The target is small ribosomal subunit protein bS20 from Puia dinghuensis.

Target sequence: MANHKATKKDVRQAEKRRDRNRYYGKTTRNAIRDLRAIKEQKEAGEKMPEVASMIDKLAKKGVIHKNKAANLKSKLARKVNSLAAAK

Starting antibody Fv, numbered sequentially along each chain: VH: QVQLVQSGAEVKKPGASVKVSCKASGYTFDDSAINWVRQATGQGLEWMGGMDLLFDRTGYAQKFQGRVTMTTNTAISTAYMELSSLRSEDTAVYYCVRAERYDTPGGTADALDPWGQGTLVTVSS VL: QSVLTQPPSASGTPGQRVTISCSGSSSIFGGYDLSWYQQLPGTAPKLLIYSYNNRASGVPDRFSGSKSGTSASLAIGGLQSEDEADYYCAAGDDGFGTDWVFGGGTRLTVL

Predicted complex (target, then binder):
């Protein structure tokens, strides 16, 4: 008889993965919001690499699709570059 | 000023599908998550699923997996929930609701605000 | 199985303070934020409290929230007849604004 019940170990590992994905998802979302709120190009440009790395990490972990990660980084880069034009 | 406006009531027969729309205004639609919650008469609130538009992620409650599809048209700030293979037990008010971020002393937190006005879907023969 | 448990009913008389509990697992209360919603008869739910103890805009200060261990409480002081409603706790947010769970709801009667 097939028994598809997860073991106690499998349940703990699934909960850890969920908690880790929640942590990285929340921190990355907050970092994106904070980056979008920066009005000075130099400050935004200095922060951009860290935010891009966080987005790439989500894609590497399979939390988001890599095409979405690329699109999001591209949109953020354009935002940061537009601040230089405003100055 | 932030508001979600849903499509009108629907009457369906068992086995049919229904697609409810939810038009958002007053905020940046593609930076938030839209969730769908239903409530049968005299019953509690039941989460059906949601979409995070920032990261393009969709999650469905296991009870509805395989019967529910949630989509958006970001050009018109509109979310859709389609429920197929309807049964009489699917008779309920269906709400769309935004998950919005709030500042707290410890960072940020999400809560469900605002709610759409609700869409009554009646499934009867 | 993450479940939020509320008493099915509560009651009080005008001017009293009532509390409504919401209990759940340590994983919910250790990682998720909890919010409270009021649903007046025939209307959509309305956000009252977010992140355990923060009032939403326009919510009277007689509504308050608290957390203790694996339990949260909604307190309504100076109870009024218009407070007669269903009250829900909800927890969620898988980091993406999805994956929500509601308590079963508490019907508050004002006697």
């Amino acid at each position: 008889m097939a028994n598809h019940k997860a073991t106690k170990k499998d349940v703990r590992q699934a909960e850890k993965r969920r908690d880790r994905n929640r942590y990285y998802g929340k921190t990355t979302r907050n970092a994106i919001r904070d980056l979008r709120a920066i009005k000075e190009q130099k400050e935004a440009g200095e922060k951009m690499p860290e935010v891009a790395s966080m987005i790439d990490k989500l894609a590497k972990k399979g939390v988001i699709h890599k095409n979405k990660a690329a699109n999001l980084k591209s949109k953020l880069a354009r935002k940061v570059n537009s601040l230089a034009a405003a100055k | 000023q932030v508001q979600l406006v849903q499509s009108g009531a629907e009457v369906k027969k068992p086995g049919a599908s229904v697609k409810v729309s939810c038009k958002a205004s007053g905020y940046t639609f593609d930076d938030s998550a839209i969730n769908w919650v239903r409530q049968a008469t005299g019953q509690g609130l039941e989460w059906m699923g949601g979409m995070d538009l920032l990261f393009d992620r969709t999650g469905y409650a296991q009870k509805f997996q395989g019967r529910v599809t949630m989509t958006t048209n970001t050009a018109i700030s509109t979310a859709y929930m389609e429920l197929s293979s309807l049964r009489s037990e699917d008779t309920a008010v269906y709400y769309c609701v935004r998950a919005e971020r709030y500042d707290t002393p410890g960072g940020t937190a999400d809560a469900l605000d605002p709610w759409g006005q609700g869409t009554l879907v009646t499934v009867s023969s | 199985q993450s479940v939020l448990t509320q008493p099915p009913s509560a009651s009080g008389t005008p001017g009293q303070r009532v509390t409504i509990s919401c209990s759940g697992s340590s994983s919910i209360f250790g990682g998720y934020d909890l919010s409270w919603y009021q649903q007046l008869p025939g209307t959509a739910p309305k956000l009252l409290i977010y992140s355990y103890n923060n009032r939403a805009s326009g919510v009277p200060d007689r509504f308050s929230g608290s957390k203790s261990g694996t339990s949260a409480s909604l307190a309504i002081g100076g109870l009024q007849s218009e407070d007669e409603a269903d009250y829900y706790c909800a927890a969620g947010d898988d980091g993406f604004g999805t994956d929500w769970v509601f308590g079963g709801g508490t019907r508050l009667t004002v006697l």

Every structure and every shift in binding described here comes from computation, not experiment.

What does light-chain F96->D do? The candidate is expected to be a weaker binder, so the starting design remains the baseline. In CDR-L3, the phenylalanine lies against target G25 and V63, whereas aspartate only grazes target R29. A small charged group is probably a poor cover for this nonpolar patch.

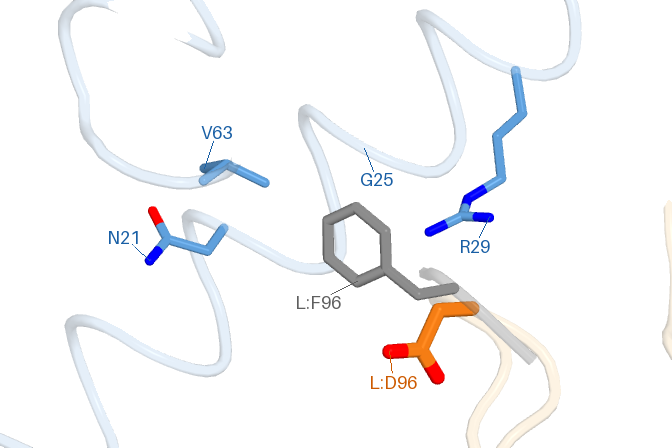
Light-chain F96->D near target G25, R29 and V63, with the old side chain gray, the new one orange and target residues blue. Here and below, any dashes link polar atoms that lie close in one sampled model; the text follows the consensus of the predictions, so the two can differ.

How does heavy-chain L54->I fare in CDR-H2? Predicted binding is about the same, and the change is not kept. Both isomers rest on target R29, and isoleucine also reaches I32. Elsewhere, heavy-chain R101 loses its hydrogen bond to target N30, which may offset the gain.

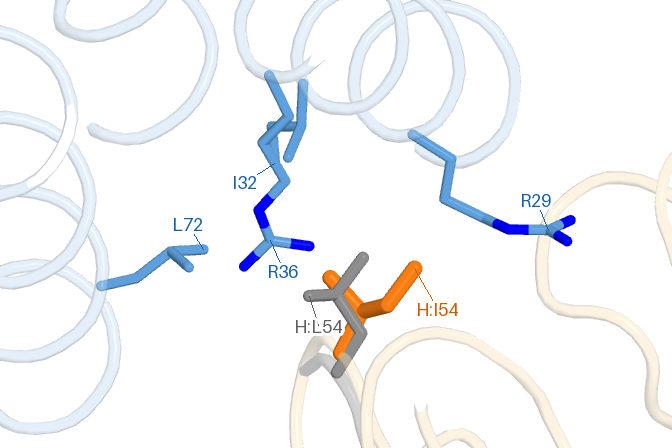
Heavy-chain L54->I beside target R29 and I32.

And next door, heavy-chain F55->V? A weaker binder is expected. The ring nestles among target T28, R29, I32, L58, I64 and L72, but valine retains only L72. Although hydrophobic, it seems too short to fill this largely nonpolar pocket.

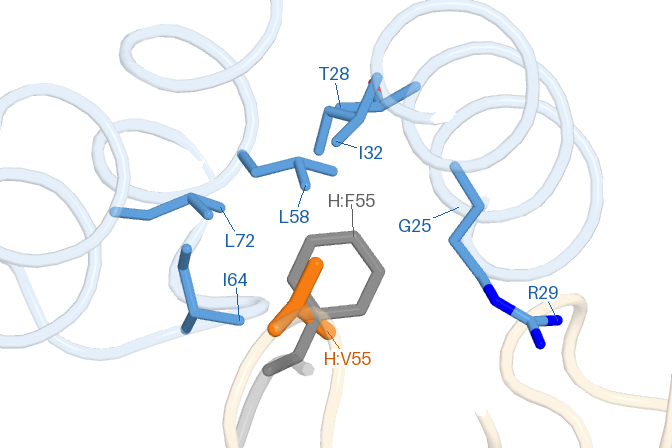
Heavy-chain F55->V among target T28, R29, I32, L58, I64 and L72.

Does light-chain Y32->N matter in CDR-L1? Expected binding hardly moves, and the baseline stands. Tyrosine skims target R18 and R22, while asparagine hydrogen-bonds to target K26. An exposed polar bond may gain little because water offers a similar one.

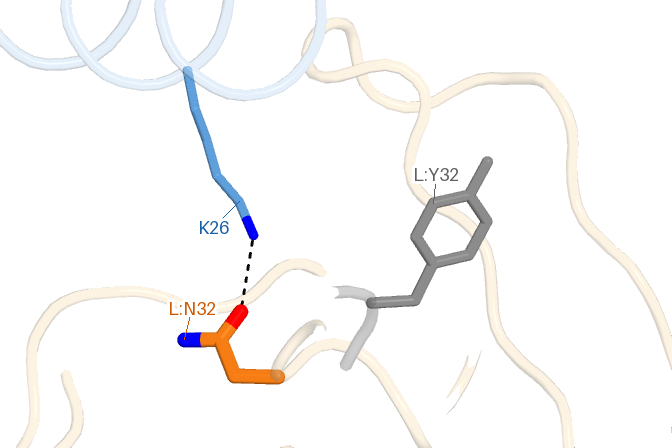
Light-chain Y32->N near target K26, with the old binder overlaid on the new pose.

What about its neighbor, light-chain G31->T? This candidate is predicted to be neither stronger nor weaker, so glycine stays. Threonine turns a glancing contact with target R22 into closer packing, apparently with little to gain from that flexible side chain.

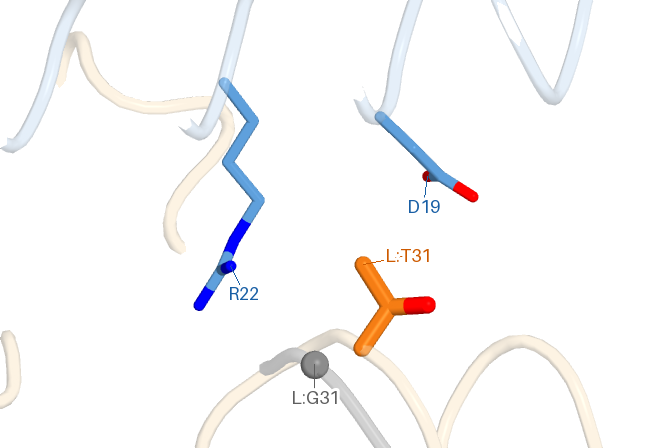
Light-chain G31->T beside target D19 and R22.

What follows from heavy-chain D30->S/F55->V/T108->S? The result is expected to be a much weaker binder. In CDR-H1, serine gives up the salt bridge to target K75. Valine merely brushes the pocket, and S108 in CDR-H3 keeps the hydrogen bonds to target K26 and N30 but loses packing on N30. Valine is unfavorable alone; the serines may add to the cost, but their shares cannot be separated.

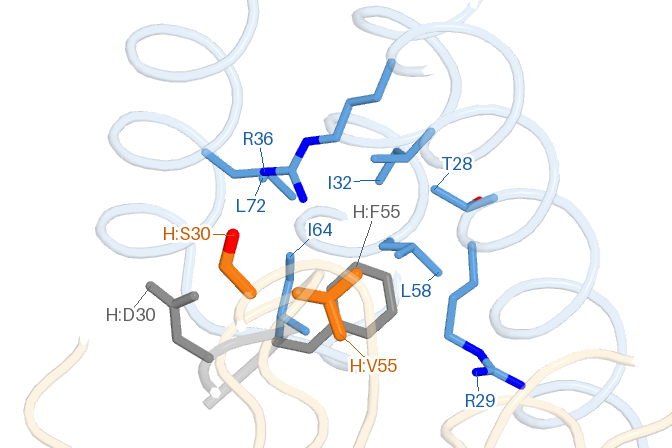
Heavy-chain D30->S/F55->V with target I32, R36, I64 and L72.

How does heavy-chain F55->Y/R101->M/T108->S compare? It is expected to be a stronger binder and becomes the baseline. Tyrosine keeps a ring against target R29, L58 and I64 and adds hydrogen bonds to the backbone of G25 and R29. In CDR-H3, methionine lies along target R29 and N30, replacing an arginine whose charge sits close to the positive R29 and R33. Serine retains only the backbone bond to target K26. The new hydrogen bonds and reduced repulsion plausibly help, though no single change can take the credit.

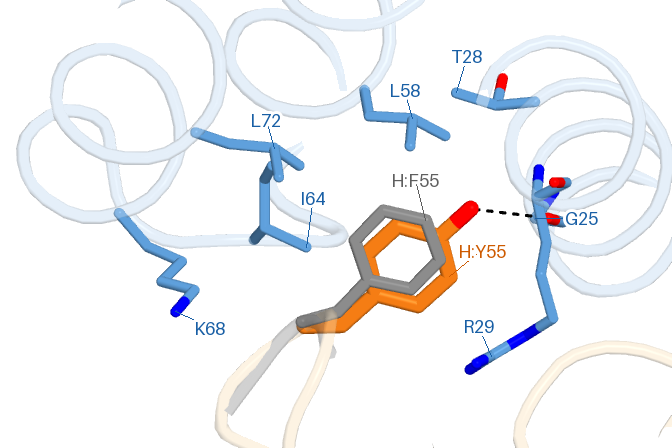
Heavy-chain F55->Y among target G25, R29, L58 and I64.

What if heavy-chain D56->Y/A109->D joins light-chain F96->I? A far weaker binder is predicted. In the baseline, D56 leans on target K68, A109 grazes K26, and F96 covers R22, G25 and V63. The candidate cannot be placed reliably on the target, so there are no new contacts to explain the drop.

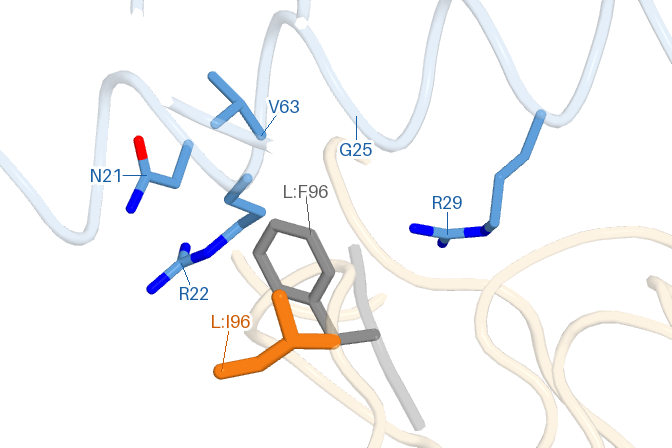
Light-chain F96->I with target R22, G25 and V63.

Where does heavy-chain D110->F lead? This candidate is expected to be a stronger binder, and the change is carried forward. The CDR-H3 aspartate has no lasting target contact, while phenylalanine settles against target R29. Aromatic rings pair well with arginine's flat, charged end, which may outweigh losing the salt bridge from light-chain D33 to target K26.

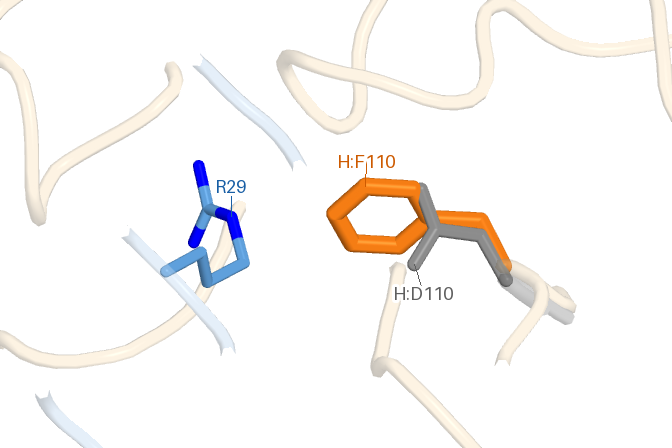
Heavy-chain D110->F beside target R29.

What happens with light-chain G95->D in CDR-L3? Expect a weaker binder. Glycine lightly touches target R22, G25, K26 and R29; aspartate presses on R22 and G25 and hydrogen-bonds to the K26 backbone. However, light-chain D93 and F96 lose their packing on target R22, and F96 also leaves N21, suggesting that the added side chain displaces its neighbors.

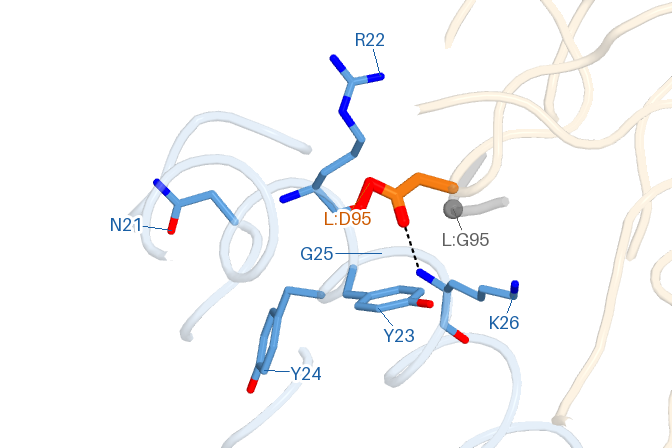
Light-chain G95->D near target N21, R22, G25 and K26.

How about a nonpolar residue there, light-chain G95->L? It too is expected to be a weaker binder. Leucine meets target R22 and G25, yet light-chain D93 again loses packing on target R22, as F96 does on N21. With charged and nonpolar replacements both unfavorable, the loop probably relies on glycine's small size or flexibility.

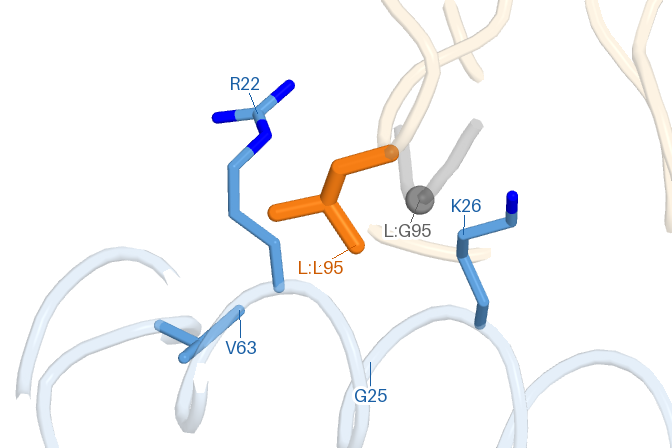
Light-chain G95->L near target R22, G25 and V63.

What comes of heavy-chain S32->W with light-chain D94->Q/G95->D? The prediction is a much weaker binder. Tryptophan only skims target R29 and R33 from a CDR-H1 position that previously has no steady contact. Glutamine trades salt bridges with target R22 and K26 for a hydrogen bond to K26. D95, already unfavorable alone, again gains contacts as its neighbors lose packing, and may explain part of the decline.

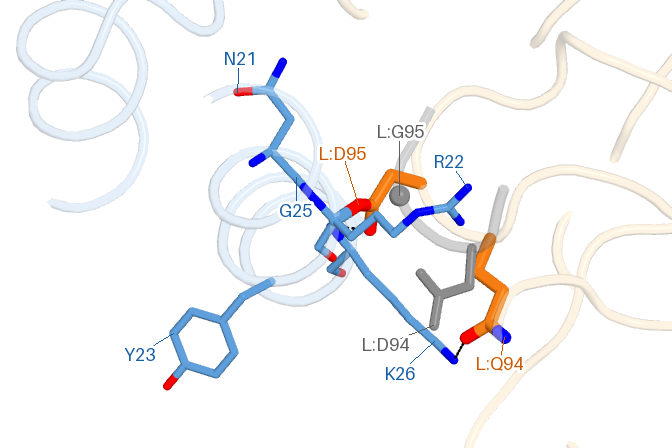
Light-chain D94->Q/G95->D with target R22, G25 and K26.

What does the charge reversal light-chain D94->K bring? A stronger binder is expected, and this is the new baseline. Lysine stays against target R22 but gives up aspartate's salt bridges to R22 and K26. The contacts do not explain the gain, a reminder that a modelled salt bridge need not be a net benefit.

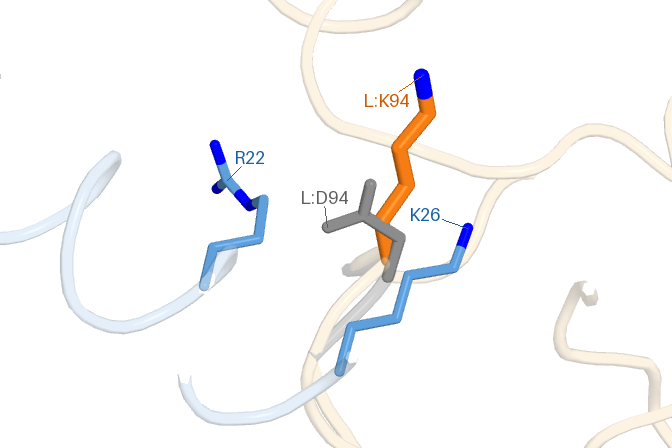
Light-chain D94->K beside target R22 and K26.

What if heavy-chain Y55->F/M101->R and light-chain K94->D restore the original residues? The candidate is expected to be a weaker binder than the baseline. Phenylalanine touches more of the pocket but lacks tyrosine's bonds to the backbone, arginine brings positive charge near target K26, and aspartate regains a salt bridge to K26. This agrees with the earlier outcomes without isolating either heavy-chain position.

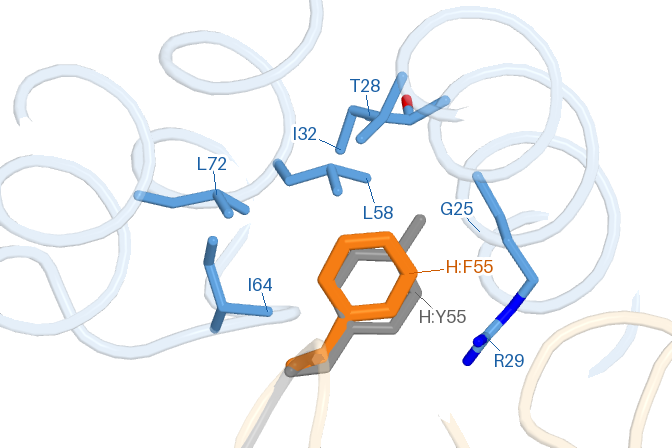
Heavy-chain Y55->F among target G25, R29, I32, L58 and I64.

How does heavy-chain D31->R/R57->P do alongside light-chain G95->K? It is predicted to be a far weaker binder. The changes remove the acid paired with target R36, the arginine bonded to the target V63 backbone, and the sensitive glycine. Repulsion from the basic target surface is plausible, but the modelled pose is too uncertain to show it.

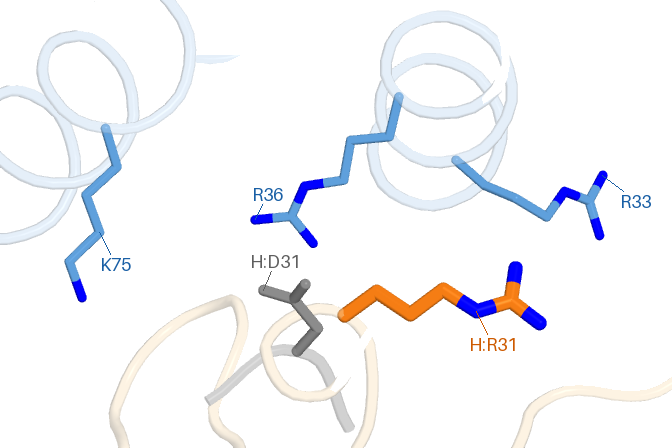
Heavy-chain D31->R with target R33, R36 and K75.

What is the effect of light-chain D93->W? A much weaker binder is expected. The CDR-L3 aspartate both rests on target R22 and forms a salt bridge with it, whereas tryptophan lies against target R18. Light-chain G31 also loses its backbone bond to R22, so the small acid appears to help anchor this region.

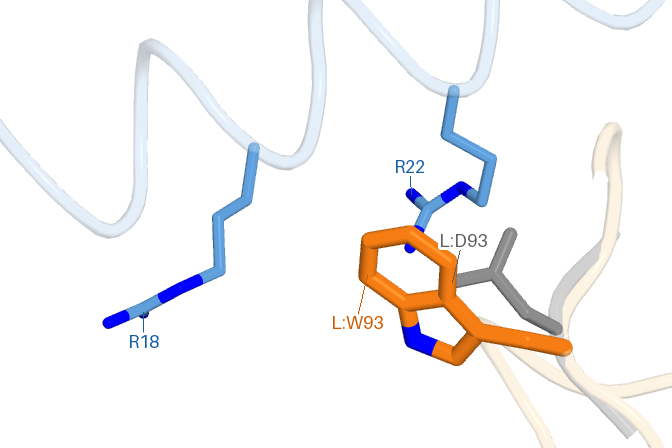
Light-chain D93->W near target R18 and R22.

And heavy-chain D56->Q in CDR-H2? This is expected to be a weaker binder, so aspartate stays. Glutamine preserves the contact with target K68 and adds a hydrogen bond, but a negative charge near that lysine may be worth more.

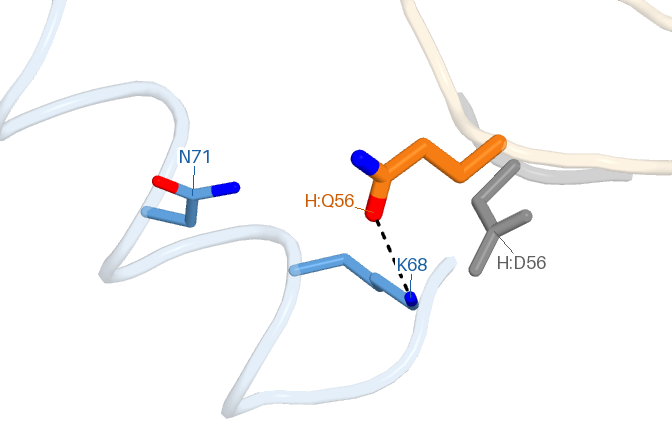
Heavy-chain D56->Q beside target K68 and N71.

The best design carries heavy-chain F55->Y/R101->M/T108->S/D110->F and light-chain D94->K. Its interface is modelled with confidence, and it is expected to be a much stronger binder than the starting antibody.

Its sequence is: VH: QVQLVQSGAEVKKPGASVKVSCKASGYTFDDSAINWVRQATGQGLEWMGGMDLLYDRTGYAQKFQGRVTMTTNTAISTAYMELSSLRSEDTAVYYCVRAEMYDTPGGSAFALDPWGQGTLVTVSS VL: QSVLTQPPSASGTPGQRVTISCSGSSSIFGGYDLSWYQQLPGTAPKLLIYSYNNRASGVPDRFSGSKSGTSASLAIGGLQSEDEADYYCAAGDKGFGTDWVFGGGTRLTVL

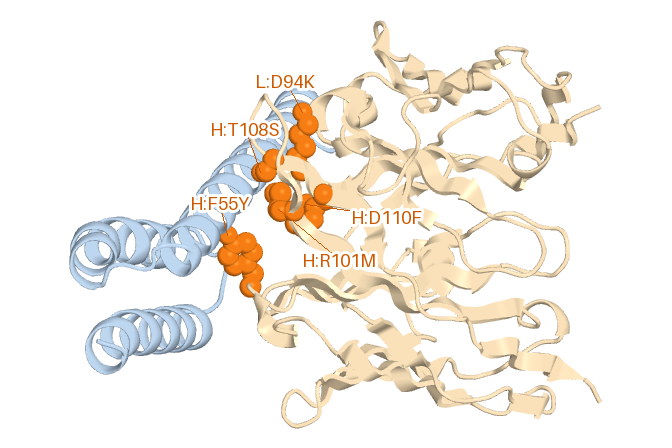
The whole final complex, with the target pale blue, the binder pale orange and side chains that differ from the start as orange spheres.

Against this target, the predictions favor an aromatic core: heavy-chain Y55 in the pocket by target L58 and I64, heavy-chain F110 on target R29, and light-chain F96 over target G25 and V63. Heavy-chain position 54 accepts leucine or isoleucine. Neutral heavy-chain M101 appears to suit the basic helix, although it, S108 and the preference for tyrosine at 55 are supported only in combination.

Around that core, the predictions favor acids at particular sites, most clearly light-chain D93 by target R22 and heavy-chain D56 by target K68. Heavy-chain D30, D31, D52 and D103 pair with target K75, R36, R29 and R33, respectively, though none is tested alone. Acid is not preferred everywhere, since light-chain position 94 does better with lysine. The changes to avoid are shrinking the rings, replacing light-chain D93 with a bulky residue, neutralizing heavy-chain D56, and giving light-chain G95 a side chain, even one that adds contacts.